# Mutating an antibody Fv against a copper chaperone

The starting design is an antibody Fv, modelled against a helical face and an adjoining loop of a copper chaperone from Chloroflexota.

Target: MQKTFTIPTISCNHCLMSIKRELKFVDGVDYIDGHVEAKTVLVSYTSDAALDQARAALAEAGYAPTN

Starting design: VH: EVQLVESGGGLVQPGGSLRLSCAASEFILSKRPMSWVRQAPGKGLEWVSVIRPTGSADYADSVKGRFTISRDNSKNTLYLQMNSLRAEDTGVYYCARLLVSALDYWGQGTLVTVSS VL: DIQMTQSPSSLSASVGDRVTITCQASQDIDDDLNWYQQKPGKAPKLLIFDATRLQTGVPSRFSASGSGTDFTFTISSLQPEDIATYYCHQDEDKAGTFGQGTRLEIK

In silico complex, binder last:
């Protein structure tokens, strides 16, 4: 399953790498791709619970998705 | 300010057990990946274990099967259960928080000595 | 496991000197490298994360550069309080691995 997160705090490629590193510690979620200008990150996920944990991890790191 | 306070270290014989505690304040421990890192006397830092917010864990090969990382969310406390202790497990044990894959806050450490 | 090799293992320098420490990863880790300072008898302290970014409150004399496999940590003007052991740390794999450390002393 795939989800495109919109993350308004993305401003540069370092933001994408930080997001990728945060998601490394979220079971059932894999980083696929990111776009600085669009402020989006594409992930794959195994369950709604995994996706919720990804949102929480990103929010705590300062990268809260709007969706 | 984030604080981490380790306790439970001490002197133990080879083959014995200890449980280390790490009390956290100013953040919700269960919402961050948390690690144990150890340091033998006069030596460098060695990663020991990590627990993720899901509760899943990973271990260094040197402790796998003997150590168990866990937490009690109601007490905001991280644990390391150490069984079948060996002399090479001697060192200072630190708990540390992971944020953006860096260990951004460390406790002061607790000393574990394994000797006859 | 990703191996981290630091150079030198120990270093002696004078106050005001420029100090450089290097770290080499056994495989490409992008910029997933951190630097820690450990003063004698104290816990490690994060100085630099993401290869180049200073942690809040870290003096500007500390800096770092690099990506991929080769990383450099610099103190532009050594101060007496910088006596410590410095560690690089990668966390691409699990919670990561540390370099063996560089002990820094003042002449």
């Amino acid at each position: 399953m795939q989800k495109t997160f919109t993350i308004p705090t993305i401003s540069c490629n370092h933001c994408l790498m930080s997001i990728k590193r945060e998601l490394k510690f979220v079971d059932g979620v894999d980083y696929i791709d990111g776009h600085v200008e669009a402020k989006t990150v594409l992930v794959s996920y195994t369950s709604d619970a995994a996706l919720d944990q990804a949102r929480a991890a990103l929010a705590e790191a300062g990268y809260a998705p709007t969706n | 300010e984030v604080q981490l306070v380790e306790s439970g270290g001490g002197l133990v014989q080879p083959g014995g057990s200890l449980r280390l505690s790490c009390a956290a304040s100013e953040f919700i421990l269960s919402k961050r990946p948390m690690s144990w890192v150890r340091q033998a006397p006069g030596k460098g830092l060695e990663w020991v274990s990590v627990i993720r917010p899901t509760g899943s864990a990973d271990y260094a090969d040197s402790v796998k099967g003997r150590f168990t990382i866990s937490r009690d969310n109601s007490k905001n406390t991280l644990y390391l259960q150490m069984n079948s202790l060996r002399a090479e497990d001697t060192g200072v044990y630190y708990c540390a928080r992971l944020l953006v894959s860096a260990l951004d806050y460390w406790g002061q450490g607790t000393l574990v000595t394994v000797s006859s | 496991d990703i191996q981290m090799t630091q150079s030198p293992s120990s270093l002696s320098a004078s106050v005001g000197d420029r100090v450089t420490i290097t770290c080499q990863a056994s495989q490409d880790i992008d910029d997933d490298l951190n630097w820690y300072q450990q003063k004698p008898g104290k816990a490690p302290k994060l100085l630099i994360f993401d290869a180049t970014r200073l942690q809040t409150g870290v003096p500007s004399r500390f800096s770092a550069s690099g990506s991929g496999t080769d990383f450099t940590f610099t103190i532009s003007s050594l101060q007496p309080e910088d006596i410590a052991t410095y560690y690089c740390h990668q966390d691409e794999d699990k919670a990561g691995t540390f370099g063996q450390g560089t002990r820094l002393e003042i002449k």

Numbering is sequential along each chain, and binder residues are marked VH or VL. VH Pro33, Arg52 and Leu98 gather around target Phe25, while VH Arg32 and Arg52 form salt bridges with target Glu22 and Asp27, respectively. VL aspartates face target Arg21 and Lys24.

Structures and outcomes here are all computed, not measured. Each step mutates the template, the best design so far, and is compared with it.

## VH p.Val100Ala

VH p.Val100Ala makes for a better predicted binder and becomes the template. Like valine, alanine packs against target Ser18 and makes a backbone hydrogen bond to Glu22. Elsewhere, VH Lys31 reaches target Glu60, while VH Thr54 leaves Asp27 and VL Asp32 stops packing on Arg21. The smaller side chain may let CDR-H3 settle more comfortably, though the contacts do not establish this.

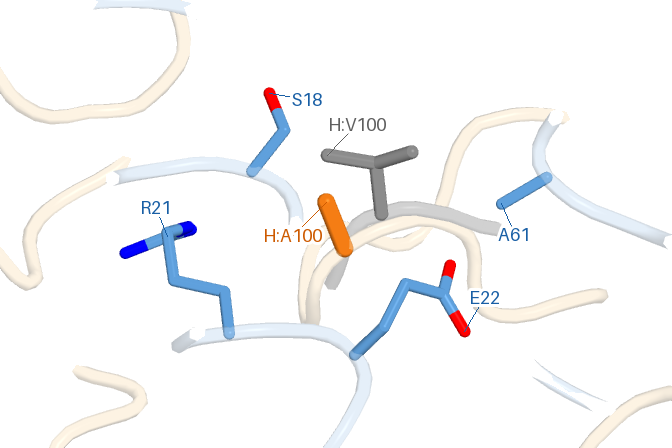
VH p.Val100Ala, with the old side chain gray, the new one orange, and target Ser18, Arg21, Glu22 and Ala61 blue. The close-ups each come from a single predicted structure, whose polar contacts are dashed; a bond that most other predictions lack is treated as absent in the text.

## VL p.Asp91Gln

The VL p.Asp91Gln variant is predicted to bind about as strongly, so the template stays. Glutamine gives up salt bridges to target Arg21 and Lys24, keeps the backbone hydrogen bond to Lys24 and adds packing on Phe25. VL Asp31 picks up a bridge to Arg21, suggesting that neighbouring acids can cover for the lost charge.

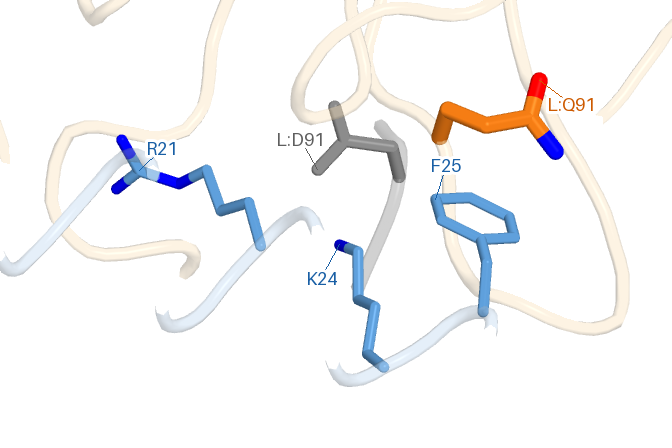
VL p.Asp91Gln beside target Arg21, Lys24 and Phe25.

## VH p.Leu99Ser

With VH p.Leu99Ser, predicted binding deteriorates. Leucine rests on target Ala61, whereas the short, polar serine only grazes Glu22. VH Arg32 also switches its salt bridge from target Glu22 to Glu60. Losing the hydrophobic contact is a likely cost, and the mutation is dropped.

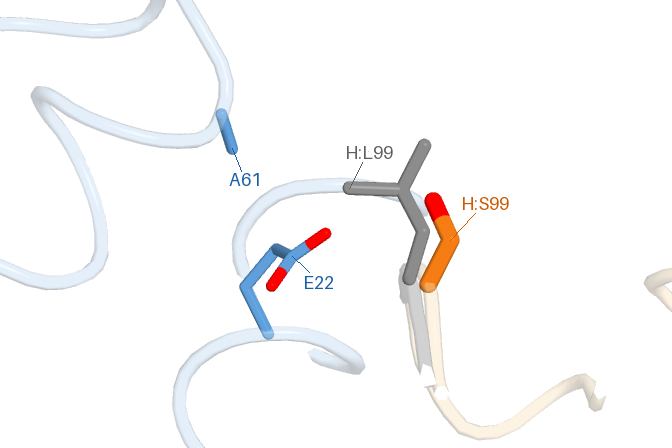
VH p.Leu99Ser near target Glu22 and Ala61.

## VH p.Lys31Ser/p.Ser56Leu and VL p.Asp32Leu

Modelled binding suffers badly under VH p.Lys31Ser/p.Ser56Leu and VL p.Asp32Leu. In the template, VH Lys31 packs on target Glu60, VH Ser56 hydrogen-bonds to Asp27, and VL Asp32 pairs with Arg21. Leucine can supply neither polar interaction, but the variant has no reliable placement, and no single mutation can be blamed.

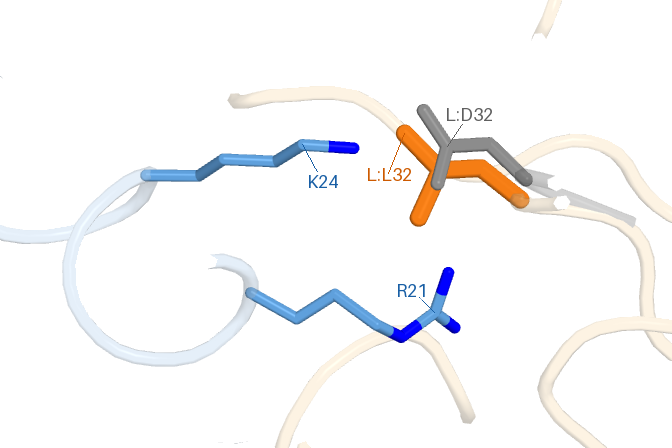
VL p.Asp32Leu, laid onto the template's pose, with target Arg21 and Lys24.

## VH p.Ser101Gly and VL p.Arg53Lys

The VH p.Ser101Gly and VL p.Arg53Lys variant is expected to associate less readily than the template. VH Ser101 packs against target Arg21 and hydrogen-bonds to its backbone, while glycine hardly reaches it. VL Lys53 keeps arginine's packing on target His14. The missing serine is the likelier cause, though this pair cannot prove it.

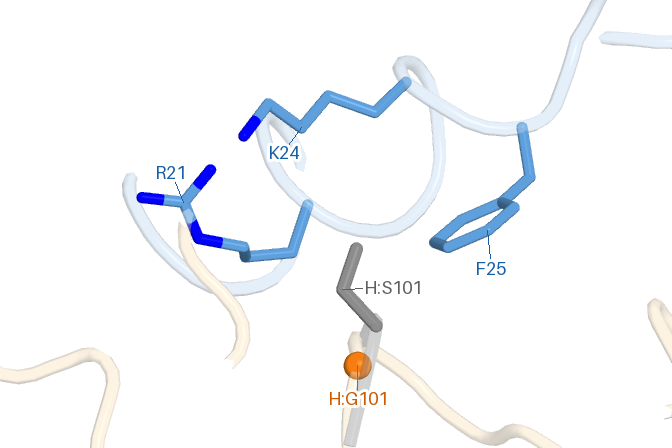
VH p.Ser101Gly with target Arg21, Lys24 and Phe25.

## VH p.Arg32Thr/p.Ser56Gly and VL p.Asn34Gly

VH p.Arg32Thr/p.Ser56Gly and VL p.Asn34Gly make for a far worse predicted binder, with no dependable pose. The combination removes VH Arg32's salt bridge to target Glu22, its packing on Glu60, and the VH Ser56 hydroxyl that meets Asp27. VL Asn34 has no steady target contact to lose, although a glycine there could loosen its loop.

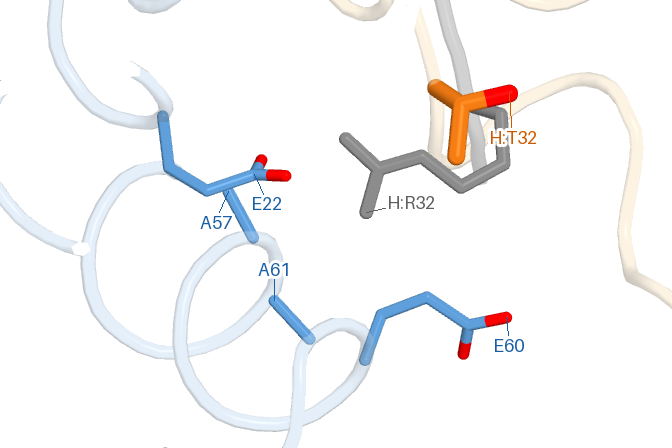
VH p.Arg32Thr, laid onto the template's pose, with target Glu22, Ala57, Glu60 and Ala61.

## VL p.Asn34Asp/p.Arg53Phe

The VL p.Asn34Asp/p.Arg53Phe variant is predicted to bind more strongly, and both mutations are carried forward. VL Asp34 forms a salt bridge with target Arg21, where asparagine had no steady contact. VL Phe53 takes over the packing on target His14, now joined by VL Asp50, while VL Asp91 loses its bridge to Lys24. Both mutations make the binder more negative opposite a basic patch, and either could be responsible.

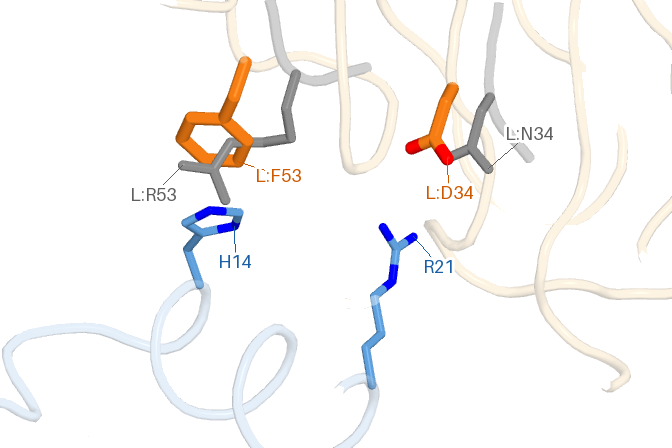
VL p.Asn34Asp/p.Arg53Phe with target His14 and Arg21.

## VL p.Asp50Glu

With VL p.Asp50Glu, predicted binding improves, giving a new template. Glutamate keeps the hydrogen bond to target His14 and the salt bridge to Arg21. It adds hydrogen bonds to Ser18's side chain and backbone, and packs on Met17 and Arg21. VL Asp91 also regains target Lys24. The extra methylene seems to carry the same charge to a better spot on the helix.

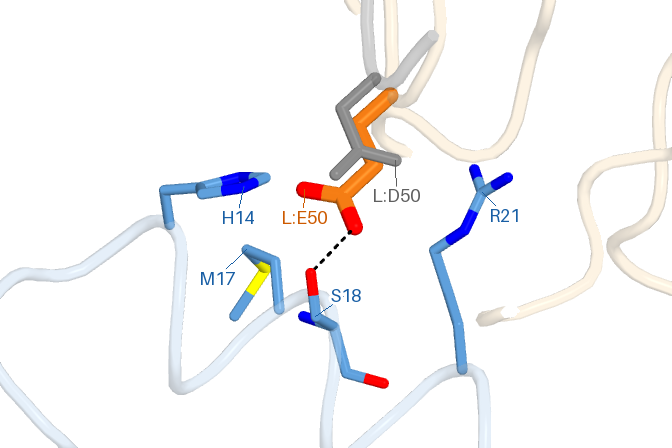
VL p.Asp50Glu with target His14, Met17, Ser18 and Arg21.

## VH p.Ser101Tyr and VL p.Asp31Tyr

Modelled binding suffers severely with VH p.Ser101Tyr and VL p.Asp31Tyr, and the complex cannot be placed with confidence. VL Asp31 only skims target Met17 and Arg21, but VH Ser101 sits against Arg21 and bonds to its backbone. A tyrosine may not fit there, though the two mutations are not tested separately.

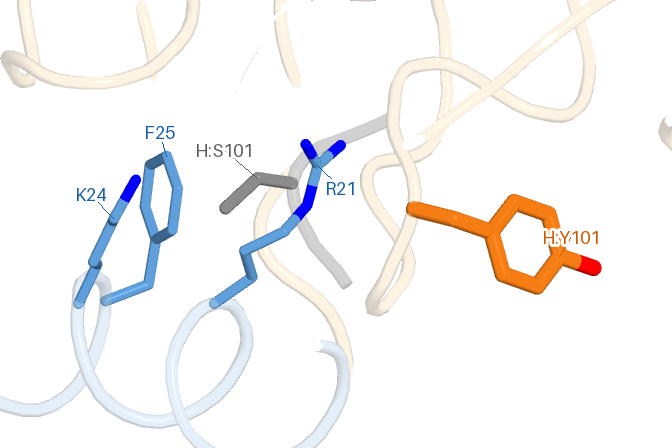
VH p.Ser101Tyr, laid onto the template's pose, with target Arg21, Lys24 and Phe25.

## VL p.Lys94Arg

The VL p.Lys94Arg variant is expected to associate about as readily as the template, which stays. Neither lysine nor arginine makes a steady target contact in this setting, and the charge is unchanged.

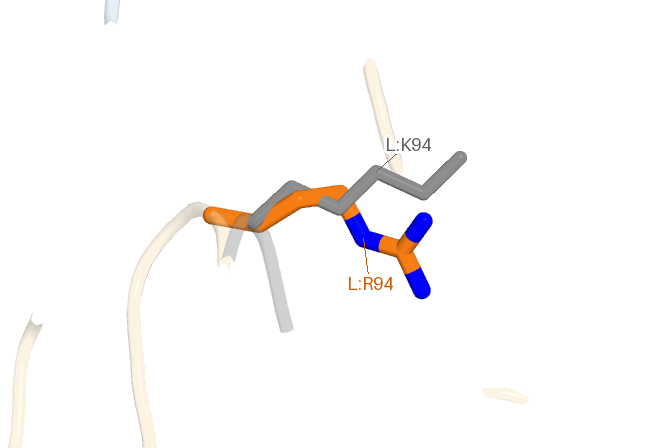
VL p.Lys94Arg, with no target residue close enough to draw.

## VH p.Lys31Glu and VL p.Asp32Gly/p.Phe49Leu

VH p.Lys31Glu and VL p.Asp32Gly/p.Phe49Leu make for a worse predicted binder. VH Glu31 puts a negative charge beside target Glu60, where lysine had packed. VL Gly32 forfeits salt bridges to target Arg21 and Lys24, and VL Leu49, in the framework, loses phenylalanine's contact with His14. VH Thr54 moves from target Gln53 back to Asp27, apparently too little to compensate.

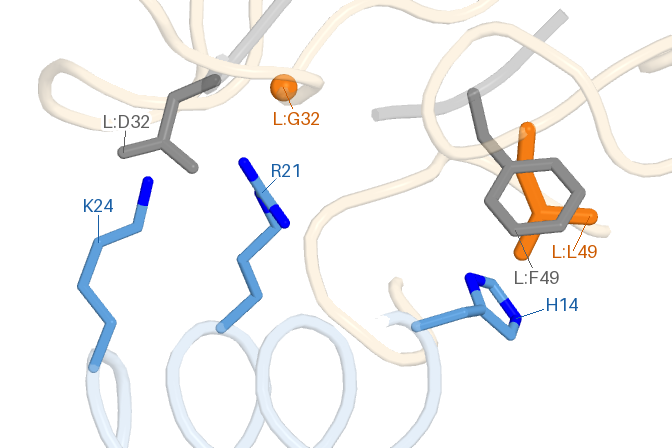
VL p.Asp32Gly/p.Phe49Leu with target His14, Arg21 and Lys24.

## VH p.Leu98Tyr

The VH p.Leu98Tyr variant is predicted to bind far less strongly. Tyrosine still packs on target Phe25, but salt bridges break around it: VH Arg52 loses target Asp27, VL Asp91 loses Lys24, and VH Arg32 trades Glu22 for Glu60. The larger ring plausibly pushes the partners out of register.

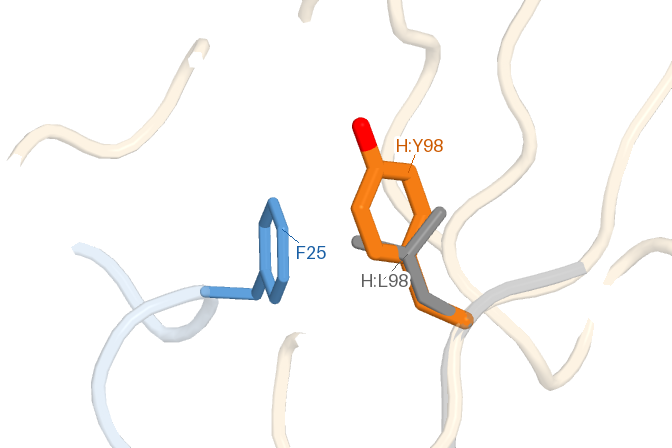
VH p.Leu98Tyr against target Phe25.

## VL p.Glu92Leu

With VL p.Glu92Leu, predicted binding is essentially unchanged, and so is the template. Both side chains merely brush target Lys24, so charge here seems to matter little.

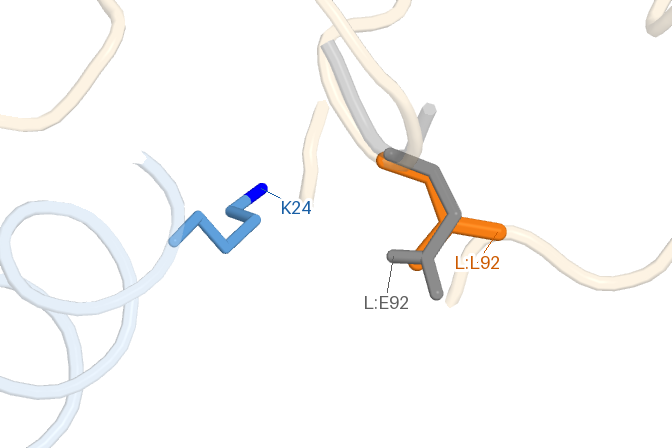
VL p.Glu92Leu near target Lys24.

## VH p.Pro33Leu

Modelled binding suffers heavily with VH p.Pro33Leu, which leaves no trustworthy pose. Proline packs on target Phe25 and restrains the CDR-H1 backbone. Leucine is hydrophobic too, but may crowd Phe25 or let the loop change shape.

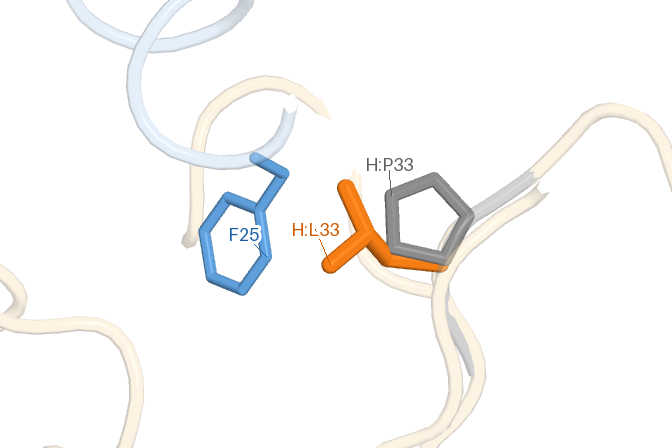
VH p.Pro33Leu, laid onto the template's pose, with target Phe25.

## VH p.Thr54Ser and VL p.Asp91Asn/p.Lys94Arg

The VH p.Thr54Ser and VL p.Asp91Asn/p.Lys94Arg variant is expected to associate more readily, and all three mutations are kept. VH Ser54 hydrogen-bonds to target Asp27, whereas threonine packed on Gln53. VL Asn91 keeps the backbone hydrogen bond to target Lys24 but sheds the bridges to Arg21 and Lys24, and VL Glu50 also loses its bridge to Arg21.

VL Arg94 now pairs with target Asp27 and hydrogen-bonds to Lys24's backbone. Since that mutation was neutral alone, its new contacts seem to depend on one or both companions.

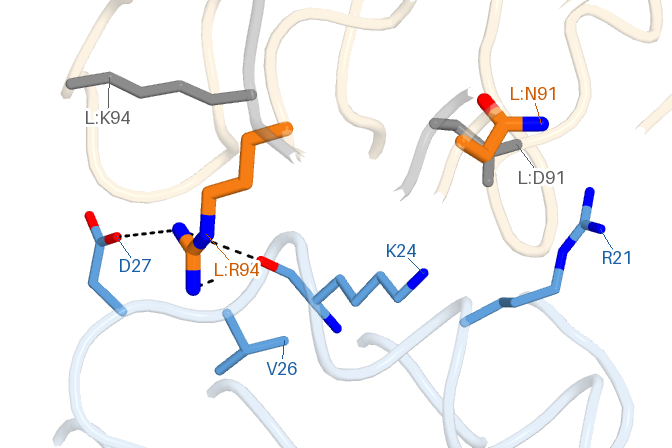
VL p.Asp91Asn/p.Lys94Arg with target Arg21, Lys24, Val26 and Asp27.

## What this target wants

The best design carries VH p.Thr54Ser/p.Val100Ala and VL p.Asn34Asp/p.Asp50Glu/p.Arg53Phe/p.Asp91Asn/p.Lys94Arg. It is predicted to bind far better than the start, with a confidently modelled interface.

Final design: VH: EVQLVESGGGLVQPGGSLRLSCAASEFILSKRPMSWVRQAPGKGLEWVSVIRPSGSADYADSVKGRFTISRDNSKNTLYLQMNSLRAEDTGVYYCARLLASALDYWGQGTLVTVSS VL: DIQMTQSPSSLSASVGDRVTITCQASQDIDDDLDWYQQKPGKAPKLLIFEATFLQTGVPSRFSASGSGTDFTFTISSLQPEDIATYYCHQNEDRAGTFGQGTRLEIK

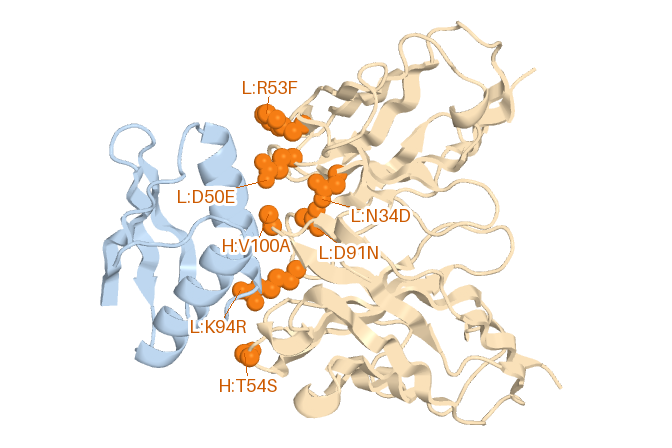
The final complex, with the target pale blue, the binder pale orange and side chains that differ from the start as orange spheres.

The predictions favor a snug hydrophobic cradle for target Phe25, built from VH Pro33, Val50, Leu98 and the stem of Arg52. Nearby, they favor leucine at VH 99 against target Ala61, and small residues, VH Ala100 and Ser101, against the helix.

Around that core, they favor complementary polar groups. VL Asp32 and Asp34 meet target Arg21, with Asp32 also reaching Lys24. VL Glu50 spans the helix from target His14 to Arg21, and VL Phe53 packs on His14. VH Arg32 and Lys31 face the target's acidic Glu22 and Glu60, while VH Arg52, Ser54, Ser56 and VL Arg94 surround target Asp27. Charge appears dispensable at VL 91 and 92.

The clearest things to avoid, by these predictions, are extra bulk at VH 33 or 98 and a small polar residue at VH 99. Removing the polar partners of target Arg21, Glu22 and Asp27, or placing an acid beside Glu60, also looks unfavorable, though that evidence comes from combined mutations.